# Mutating a nanobody against a DUF971 domain-containing protein

Target, a DUF971 domain-containing protein: MMAAELGVENVELSAEGVTIHWTDGHTCFYTGKYLRINCACAECVEEWTNRKLLDPATIDANIMALDYLKIGRYALQFLWSDGHYTGIYPFTMLRMLCQHVDDEG

Starting nanobody, numbered sequentially along its chain: EVQLQESGGGLVQAGGSLRLSCAASGRTFIIDFMGWFRQAPGKEREFVAEIDWSDGSTYYADSVKGRFTISRDNAKNTVYLQMNSLKPEDTAVYYCAAYTLTGNYNLYWGQGTQVTVSS

Predicted starting complex, target first:
């Protein structure tokens, strides 16, 4: 159980991507495209099948998170430069996405 | 899709109380959390309070802790915000929010209700 102690200390948005500083001292970096193509909202993922509705090839390589909002203590929402805003990213999902990038690197 | 409708806003004197309500309709079975945000003129929207729909646990922004209480009525798919000891700096449009964390990860907003606290 993540004992309510997993939290976000700071979020930095840039043209290169999103950097998250976690309260446990970990730091994660995500390119904008990587985060955007992993959006799990109803516009991007088919609810009952989990089939990806969003074609990653349609997302500009330079897509950028323009703003973010912390949703309680569990998630972030991003406003994307393509106008997309409906998805949220739970902290556990963000940490999992960070680990997968590290594992591939 | 989920639709949210706020009510209960109004004009109140500093030190007073108001109770906001937000009723959810549509595909309400997908809701995992409901909560409140607020936005004062010229400021960014900010988190106020949330309630976990499954276990009823609550979380508050520091600026309202001890003064505001979020509660729910699951049978009516309704969340409430009891606002006590109101201050002029609580003046804002208050937005209900619902979010899903199982299946799709979505955020839904209401249209907002105005709360004005006069000194």
């Amino acid at each position: 159980m993540m004992a309510a102690e997993l939290g976000v200390e700071n979020v930095e948005l840039s043209a290169e991507g999103v950097t998250i500083h976690w309260t446990d001292g970990h730091t994660c970096f995500y390119t904008g495209k990587y985060l955007r193509i992993n959006c799990a909202c109803a516009e991007c993922v088919e609810e009952w099948t989990n089939r990806k509705l969003l074609d990653p090839a349609t997302i500009d390589a330079n897509i950028m998170a323009l703003d973010y909002l912390k949703i309680g203590r569990y998630a972030l929402q991003f406003l994307w430069s393509d106008g997309h805003y409906t998805g949220i990213y739970p902290f556990t999902m963000l940490r999992m996405l960070c680990q997968h990038v590290d594992d591939e690197g | 899709e989920v639709q949210l409708q706020e009510s209960g806003g109004g004009l109140v004197q500093a030190g007073g109380s108001l109770r906001l309500s937000c009723a959810a309709s549509g595909r309400t079975f997908i809701i995992d959390f409901m909560g409140w945000f607020r936005q004062a003129p010229g400021k960014e929207r900010e988190f106020v309070a949330e309630i976990d729909w499954s276990d009823g646990s609550t979380y508050y922004a520091d600026s309202v802790k001890g003064r505001f209480t979020i509660s729910r009525d699951n049978a009516k798919n309704t969340v409430y915000l009891q606002m006590n000891s109101l201050k002029p700096e609580d003046t804002a449009v208050y937005y209900c929010a619902a979010y899903t964390l199982t299946g799709n990860y979505n955020l839904y907003w209401g249209q907002g209700t105005q709360v004005t606290v006069s000194s």

The structures and binding effects here are model predictions, so experiments might show something different.

## Trial 1: Tyr59Ser + Tyr105Phe

This pair is predicted to weaken affinity relative to the starting design, our first reference. Binder Tyr59 rests against target Gly72 and Arg73, while Tyr105, in the binder's CDR3 loop, nestles among target Ala40, Ile88, Pro90 and Met93. The mutations remove a ring from one site and a hydroxyl from the other. The variant cannot be placed reliably on the target, and either loss could be responsible.

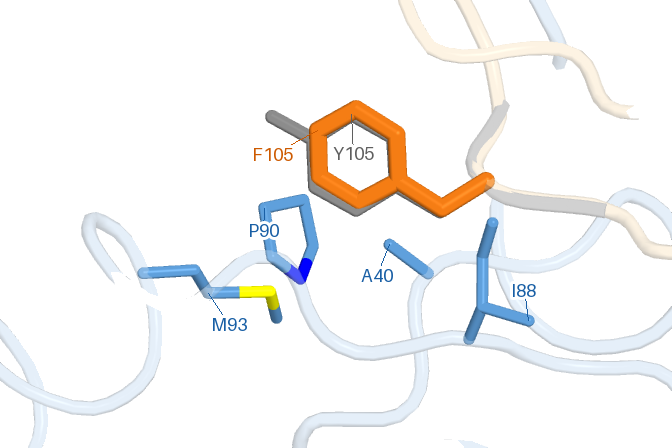
Tyr105Phe, with the old side chain gray, the new one orange, and target Ala40, Ile88, Pro90 and Met93 blue. Throughout, dashed lines are the polar contacts of just the one model drawn; some don't hold up in repeat predictions, and the text doesn't count them.

## Trial 2: Tyr99Asn + Asn104Gly

This variant is expected to bind far more weakly than the reference. In CDR3, Tyr99 touches target Ile71, and Asn104 hydrogen-bonds to the target backbone at Ala40, Cys41 and Val45. Shrinking both plausibly strips away contact surface, though no dependable pose confirms this.

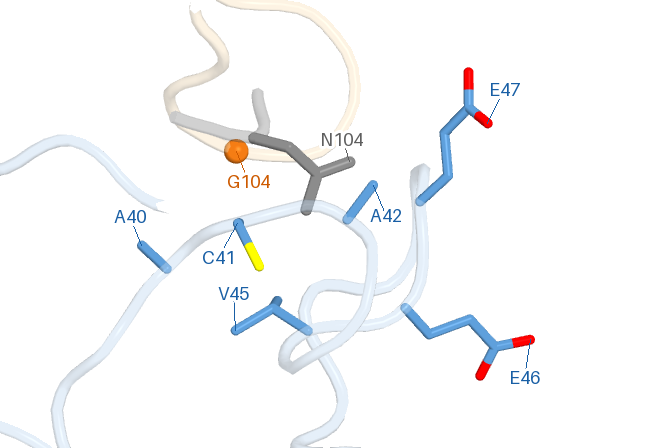
Asn104Gly beside target Ala40, Cys41, Ala42, Val45 and Glu47.

## Trial 3: Glu50Met + Tyr105Asp

Given these mutations, predicted binding falls far short of the reference. Glu50, in CDR2, hydrogen-bonds to the backbone of target Arg73, a role methionine is poorly suited to. Binder Asp105 would put a charge among nonpolar target side chains. Both explanations are inferences, as the variant's placement is uncertain.

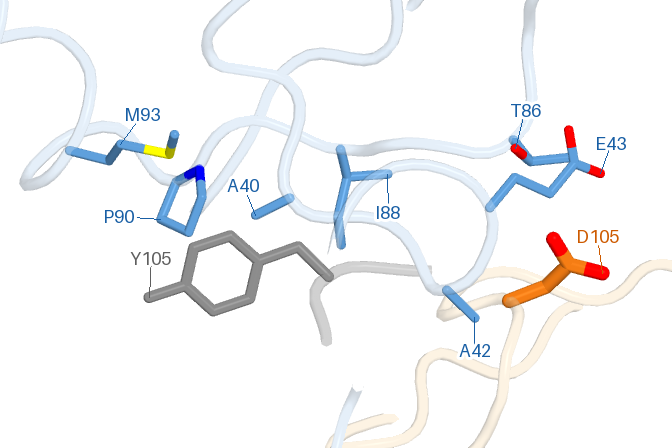
Tyr105Asp laid onto the reference pose, near target Ala40, Ile88, Pro90 and Met93.

## Trial 4: Asn106His

Per the model, binding improves after Asn106His. Like asparagine, this CDR3 histidine contacts target Cys41 and Ala42 and hydrogen-bonds to the latter's backbone, but it also reaches target Thr86. That wider contact seems to outweigh a lost hydrogen bond between binder Asn104 and target Ala40. The variant becomes the reference.

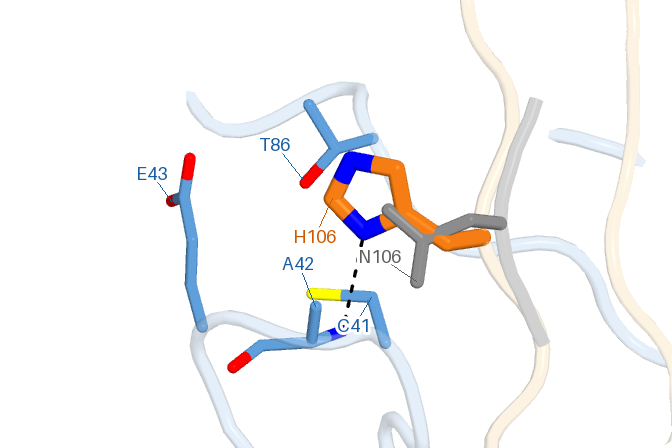
Asn106His beside target Cys41, Ala42, Glu43 and Thr86.

## Trial 5: Tyr99Trp + Gly103Arg

This pair greatly improves predicted affinity. Binder Trp99 offers a larger ring to target Ile71 and Ile88, both already touched by the reference's tyrosine. Where binder Gly103 only grazes the surface, arginine lies against target Glu47 and Trp48 and forms a salt bridge with the glutamate. The credit cannot be divided, and both mutations enter the reference.

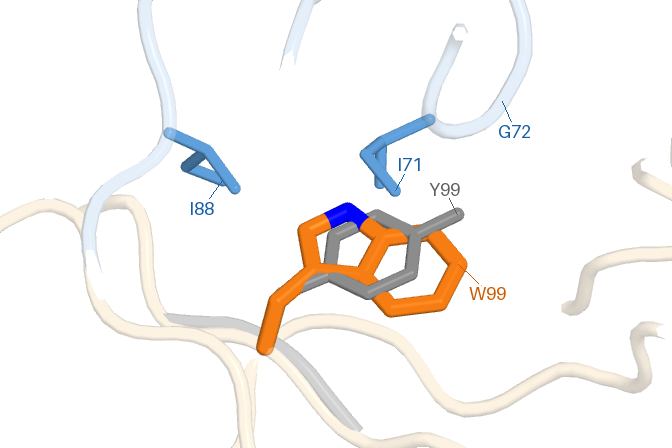
Tyr99Trp beside target Ile71, Gly72 and Ile88.

## Trial 6: Arg103Lys + His106Met

We can expect much weaker binding from this variant than from the reference. Binder Lys103 keeps the positive charge but makes no lasting contact. Binder Met106 still touches target Cys41, Ala42 and Thr86, yet cannot donate the hydrogen bond. Binder Tyr105 also loses its backbone bond to target Ala40, so several losses may add up.

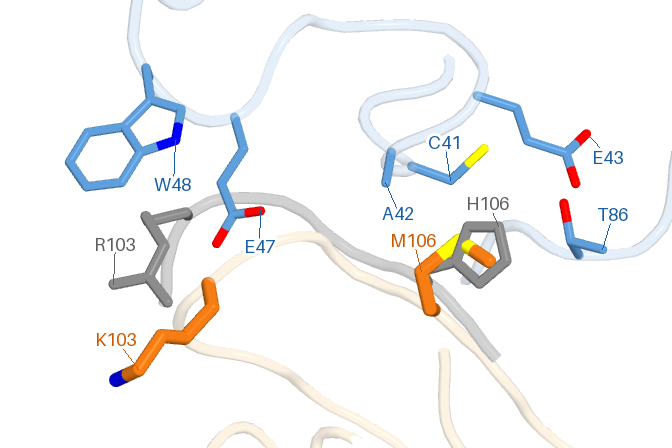
Arg103Lys + His106Met with target Cys41, Ala42, Glu47, Trp48 and Thr86.

## Trial 7: Arg27His + Tyr105Ile

With these mutations, the variant is expected to trail the reference by a wide margin. In CDR1, His27 gives up arginine's salt bridge to target Glu47. Binder Ile105 no longer reaches target Met93 and loses both backbone hydrogen bonds, to target Ala40 and Ile88. Changing side chains can thus disturb main-chain pairing too.

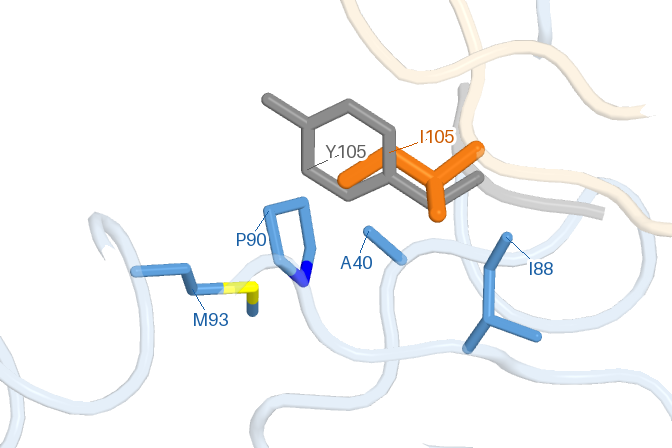
Tyr105Ile among target Ala40, Ile88, Pro90 and Met93.

## Trial 8: Tyr59Phe + Tyr105Arg

Modelled binding moves downward after this pair. Binder Phe59 retains contact with target Arg73, and binder Arg105 preserves both backbone bonds. However, it loses target Met93 and brings charge to a nonpolar patch, a plausible cost alongside the missing hydroxyl at binder position 59.

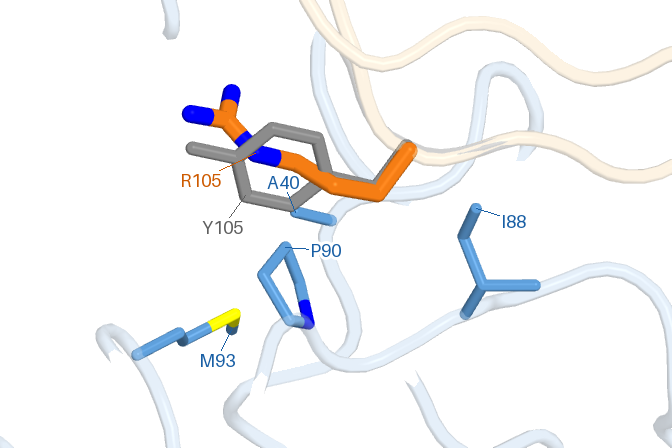
Tyr105Arg among target Ala40, Ile88, Pro90 and Met93.

## Trial 9: His106Gly

His106Gly sharply weakens predicted affinity. Glycine merely brushes the target, giving up close contact with target Cys41, Ala42 and Thr86 along with the hydrogen bond. Polar contacts gained by binder Glu50 and Asn104 evidently do not compensate. Because this mutation comes alone, it shows the histidine's value directly.

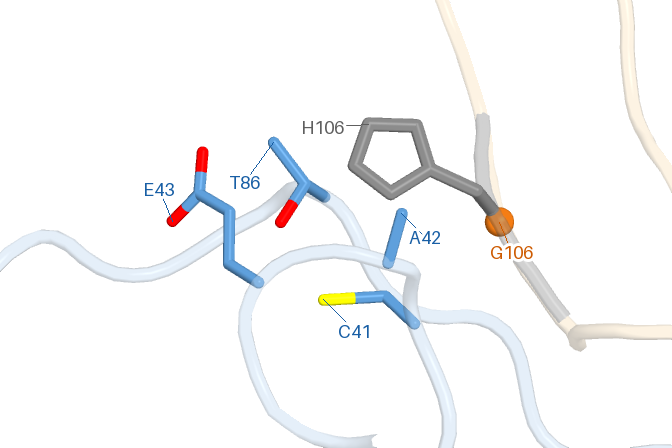
His106Gly beside target Cys41, Ala42, Glu43 and Thr86.

## Trial 10: Phe29Tyr

The Phe29Tyr variant is predicted to bind on par with the reference. Neither ring at this CDR1 position engages the target consistently, so the added hydroxyl presumably has little to offer. The reference keeps Phe29.

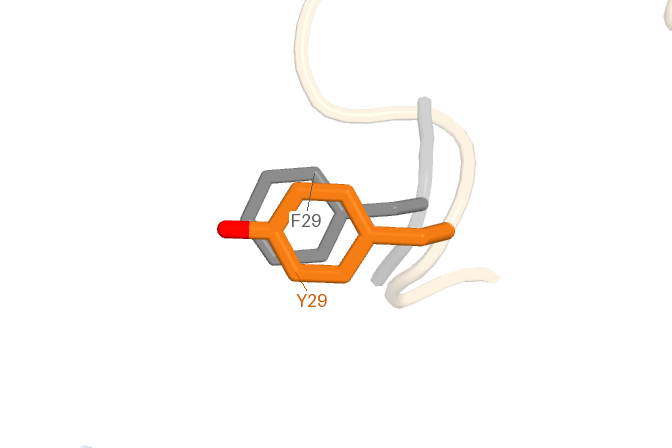
Phe29Tyr, with no target residue near enough to draw.

## Trial 11: Arg27Lys + Asn104Gly

Given this pair, expected binding falls far below the reference. Binder Lys27 maintains the salt bridge to target Glu47, whereas binder Gly104 loses contact with target Cys41 and Ala42 and may loosen the loop. As in trial 2, glycine is a suspect, though neither trial isolates it.

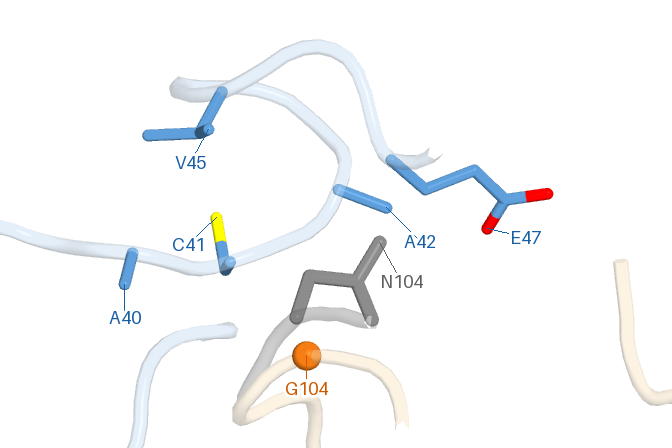
Asn104Gly near target Ala40, Cys41, Ala42, Val45 and Glu47.

## Trial 12: Thr100Ser + His106Asn

According to the model, binding declines. Binder position 100 only skims target Ile88 with either side chain. Restoring binder Asn106 keeps the hydrogen bond but sacrifices packing against target Ala42 and Thr86, consistent with trial 4 run in reverse.

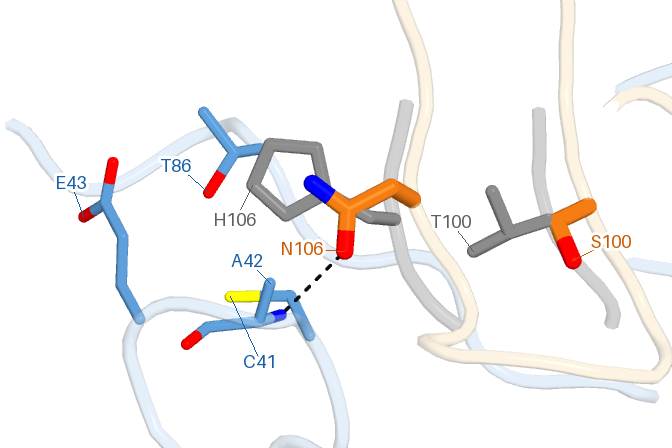
Thr100Ser + His106Asn with target Cys41, Ala42, Glu43 and Thr86.

## Trial 13: Arg103Glu + Leu107Ile

This pair leaves predicted affinity about as it is. Binder Glu103 loses the salt bridge but still lies against target Glu47 and Trp48. In CDR3, Ile107 keeps leucine's contacts with target Ile71, Gln77 and Ile88 and its backbone bond to target Thr86, and now packs against that threonine too. Either the salt bridge matters little or the mutations offset each other. Neither is carried forward from this trial.

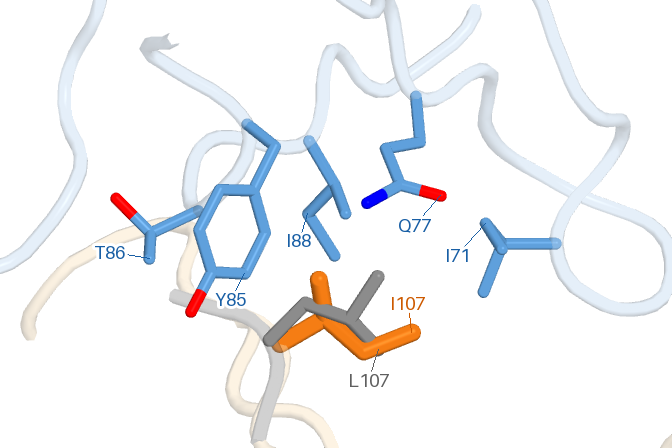
Leu107Ile among target Ile71, Gln77, Tyr85, Thr86 and Ile88.

## Trial 14: Ile30Arg + Tyr105Trp

This variant is expected to show far weaker binding than the reference. Arg30, in CDR1, gains a salt bridge to target Glu47 and contact with target Trp48, while binder Trp105 keeps all of tyrosine's partners. The contacts do not explain the result.

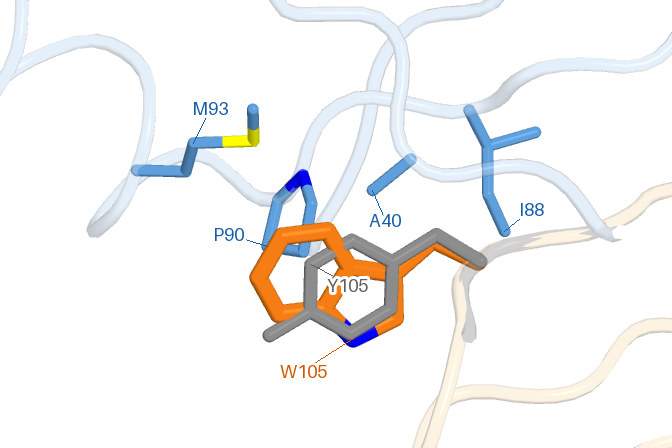
Tyr105Trp among target Ala40, Ile88, Pro90 and Met93.

## Trial 15: Glu50Arg + Tyr59Phe

With this pair, the variant is predicted to lag far behind the reference. These CDR2 positions sit against target Gly72 and Arg73, so a new arginine might crowd the site or repel the target's own. No reliable pose emerges to check that idea.

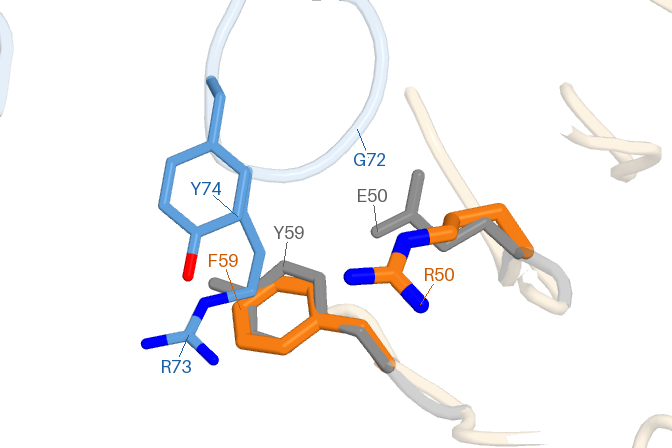
Glu50Arg + Tyr59Phe laid onto the reference pose, beside target Gly72, Arg73 and Tyr74.

## Trial 16: Thr100Trp + Leu101Ile

Computed binding drops steeply after these mutations. Binder Trp100 adds bulk without gaining contact, binder Ile101 largely loses leucine's hold on target Ile88, and binder Leu107 parts from target Ile71. The altered shapes may unsettle CDR3's fit over these nonpolar residues.

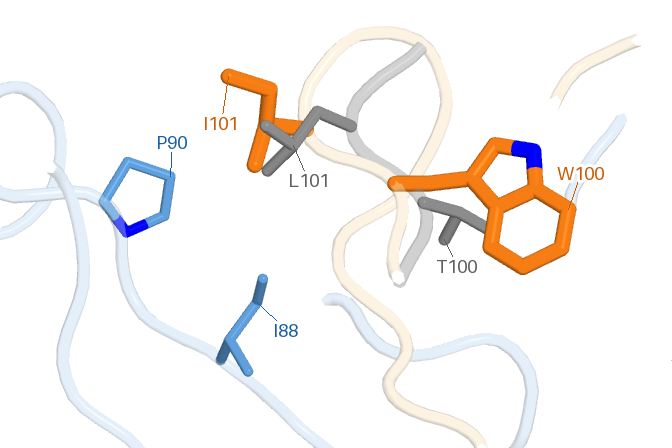
Thr100Trp + Leu101Ile near target Ile88 and Pro90.

## Trial 17: Asn104Leu + Leu107Ile

This pair improves predicted affinity. In the reference, binder Asn104 touches target Cys41 and Ala42 but no longer makes its original hydrogen bonds. Leucine instead meets target Ala42, Val45 and Glu47, plausibly suiting a site now used for packing. Binder Ile107 again adds packing against target Thr86, and binder Arg103 gains a hydrogen bond to the backbone of target Glu47. Neither mutation is tested alone, and both join the reference.

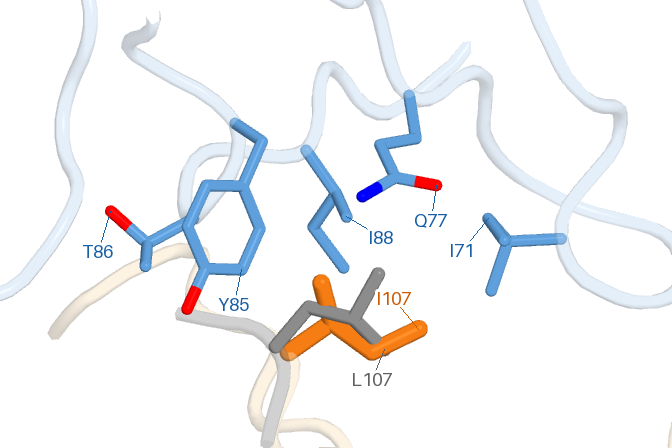
Leu107Ile beside target Ile71, Gln77, Tyr85, Thr86 and Ile88.

## Trial 18: Glu50Asn + Leu101Tyr

Much weaker binding than the reference's is expected here. Binder Glu50 now forms a salt bridge with target Arg73, which neutral asparagine cannot replace, and tyrosine may fit poorly where binder Leu101 meets target Ile88. Without a trustworthy pose, both ideas remain tentative.

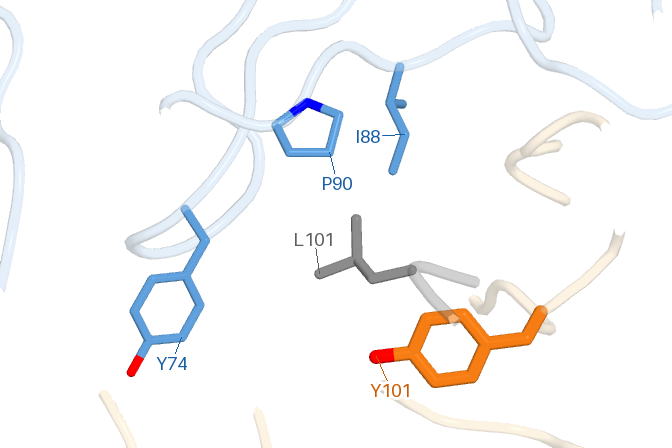
Leu101Tyr laid onto the reference pose, near target Tyr74, Ile88 and Pro90.

## Trial 19: Arg103Trp + Leu104Tyr

Given these mutations, the variant is expected to fall short of the reference. Binder Trp103 touches target Trp48 and makes a backbone hydrogen bond to target Asn50, but loses target Glu47. Binder Tyr104 trades target Val45 for Cys41, and binder Ile107 stops packing against target Thr86. Two adjacent large rings may fit less closely.

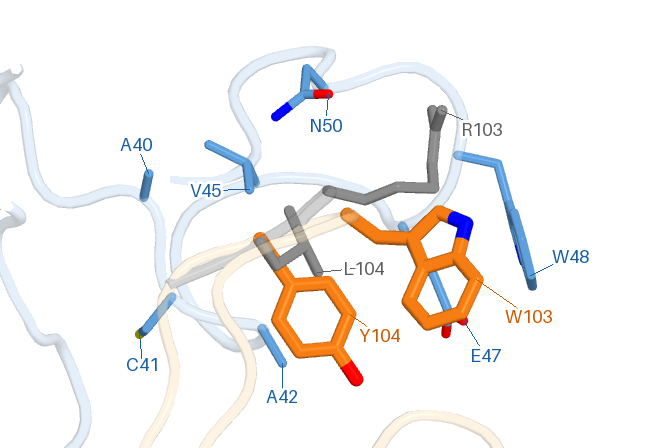
Arg103Trp + Leu104Tyr with target Cys41, Ala42, Val45, Glu47, Trp48 and Asn50.

## The final design

The best design comes from trial 17 and carries Tyr99Trp + Gly103Arg + Asn104Leu + Asn106His + Leu107Ile, all in CDR3. It is predicted to bind far better than the start, with a confidently modelled interface.

Final sequence: EVQLQESGGGLVQAGGSLRLSCAASGRTFIIDFMGWFRQAPGKEREFVAEIDWSDGSTYYADSVKGRFTISRDNAKNTVYLQMNSLKPEDTAVYYCAAWTLTRLYHIYWGQGTQVTVSS

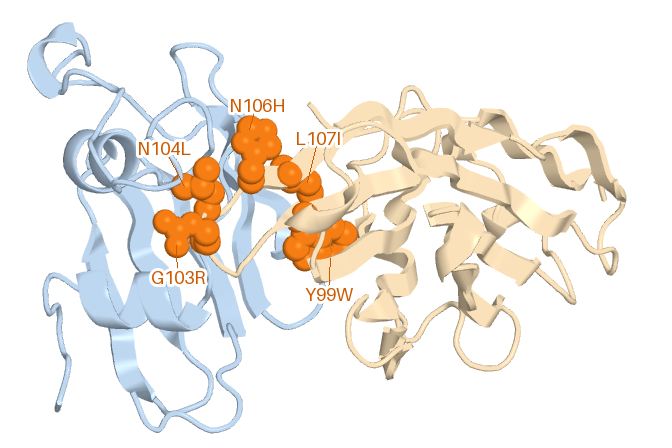
The final complex, with the target pale blue, the binder pale orange and the mutated side chains as orange spheres.

## What this target wants from a binder

The predictions favor a CDR3 that combines nonpolar packing with hydrogen bonds to the target's backbone. Binder Tyr105 pairs with target Ala40 and Ile88 and reaches target Pro90 and Met93. Every variant replacing it fares worse, though each carries a second mutation. The cleanest evidence supports binder His106, whose polar ring both bonds to target Ala42 and reaches target Thr86.

Around these, the favored binder has hydrophobic side chains: Trp99 and Ile107 against target Ile71 and Ile88, Leu101 against target Ile88, and Leu104 against target Ala42 and Val45. Binder Arg103 covers target Glu47 and Trp48, although its charge may be dispensable. Outside CDR3, the design keeps Arg27 opposite target Glu47, Glu50 and Tyr59 beside target Arg73, and the framework aromatics Phe37 and Trp109 on target Leu69.

The predictions argue against glycine at binder position 106. Less directly, since the evidence comes from paired mutations, they also discourage glycine at 104, removing the acid at 50, replacing Leu101, and placing large rings at both 103 and 104.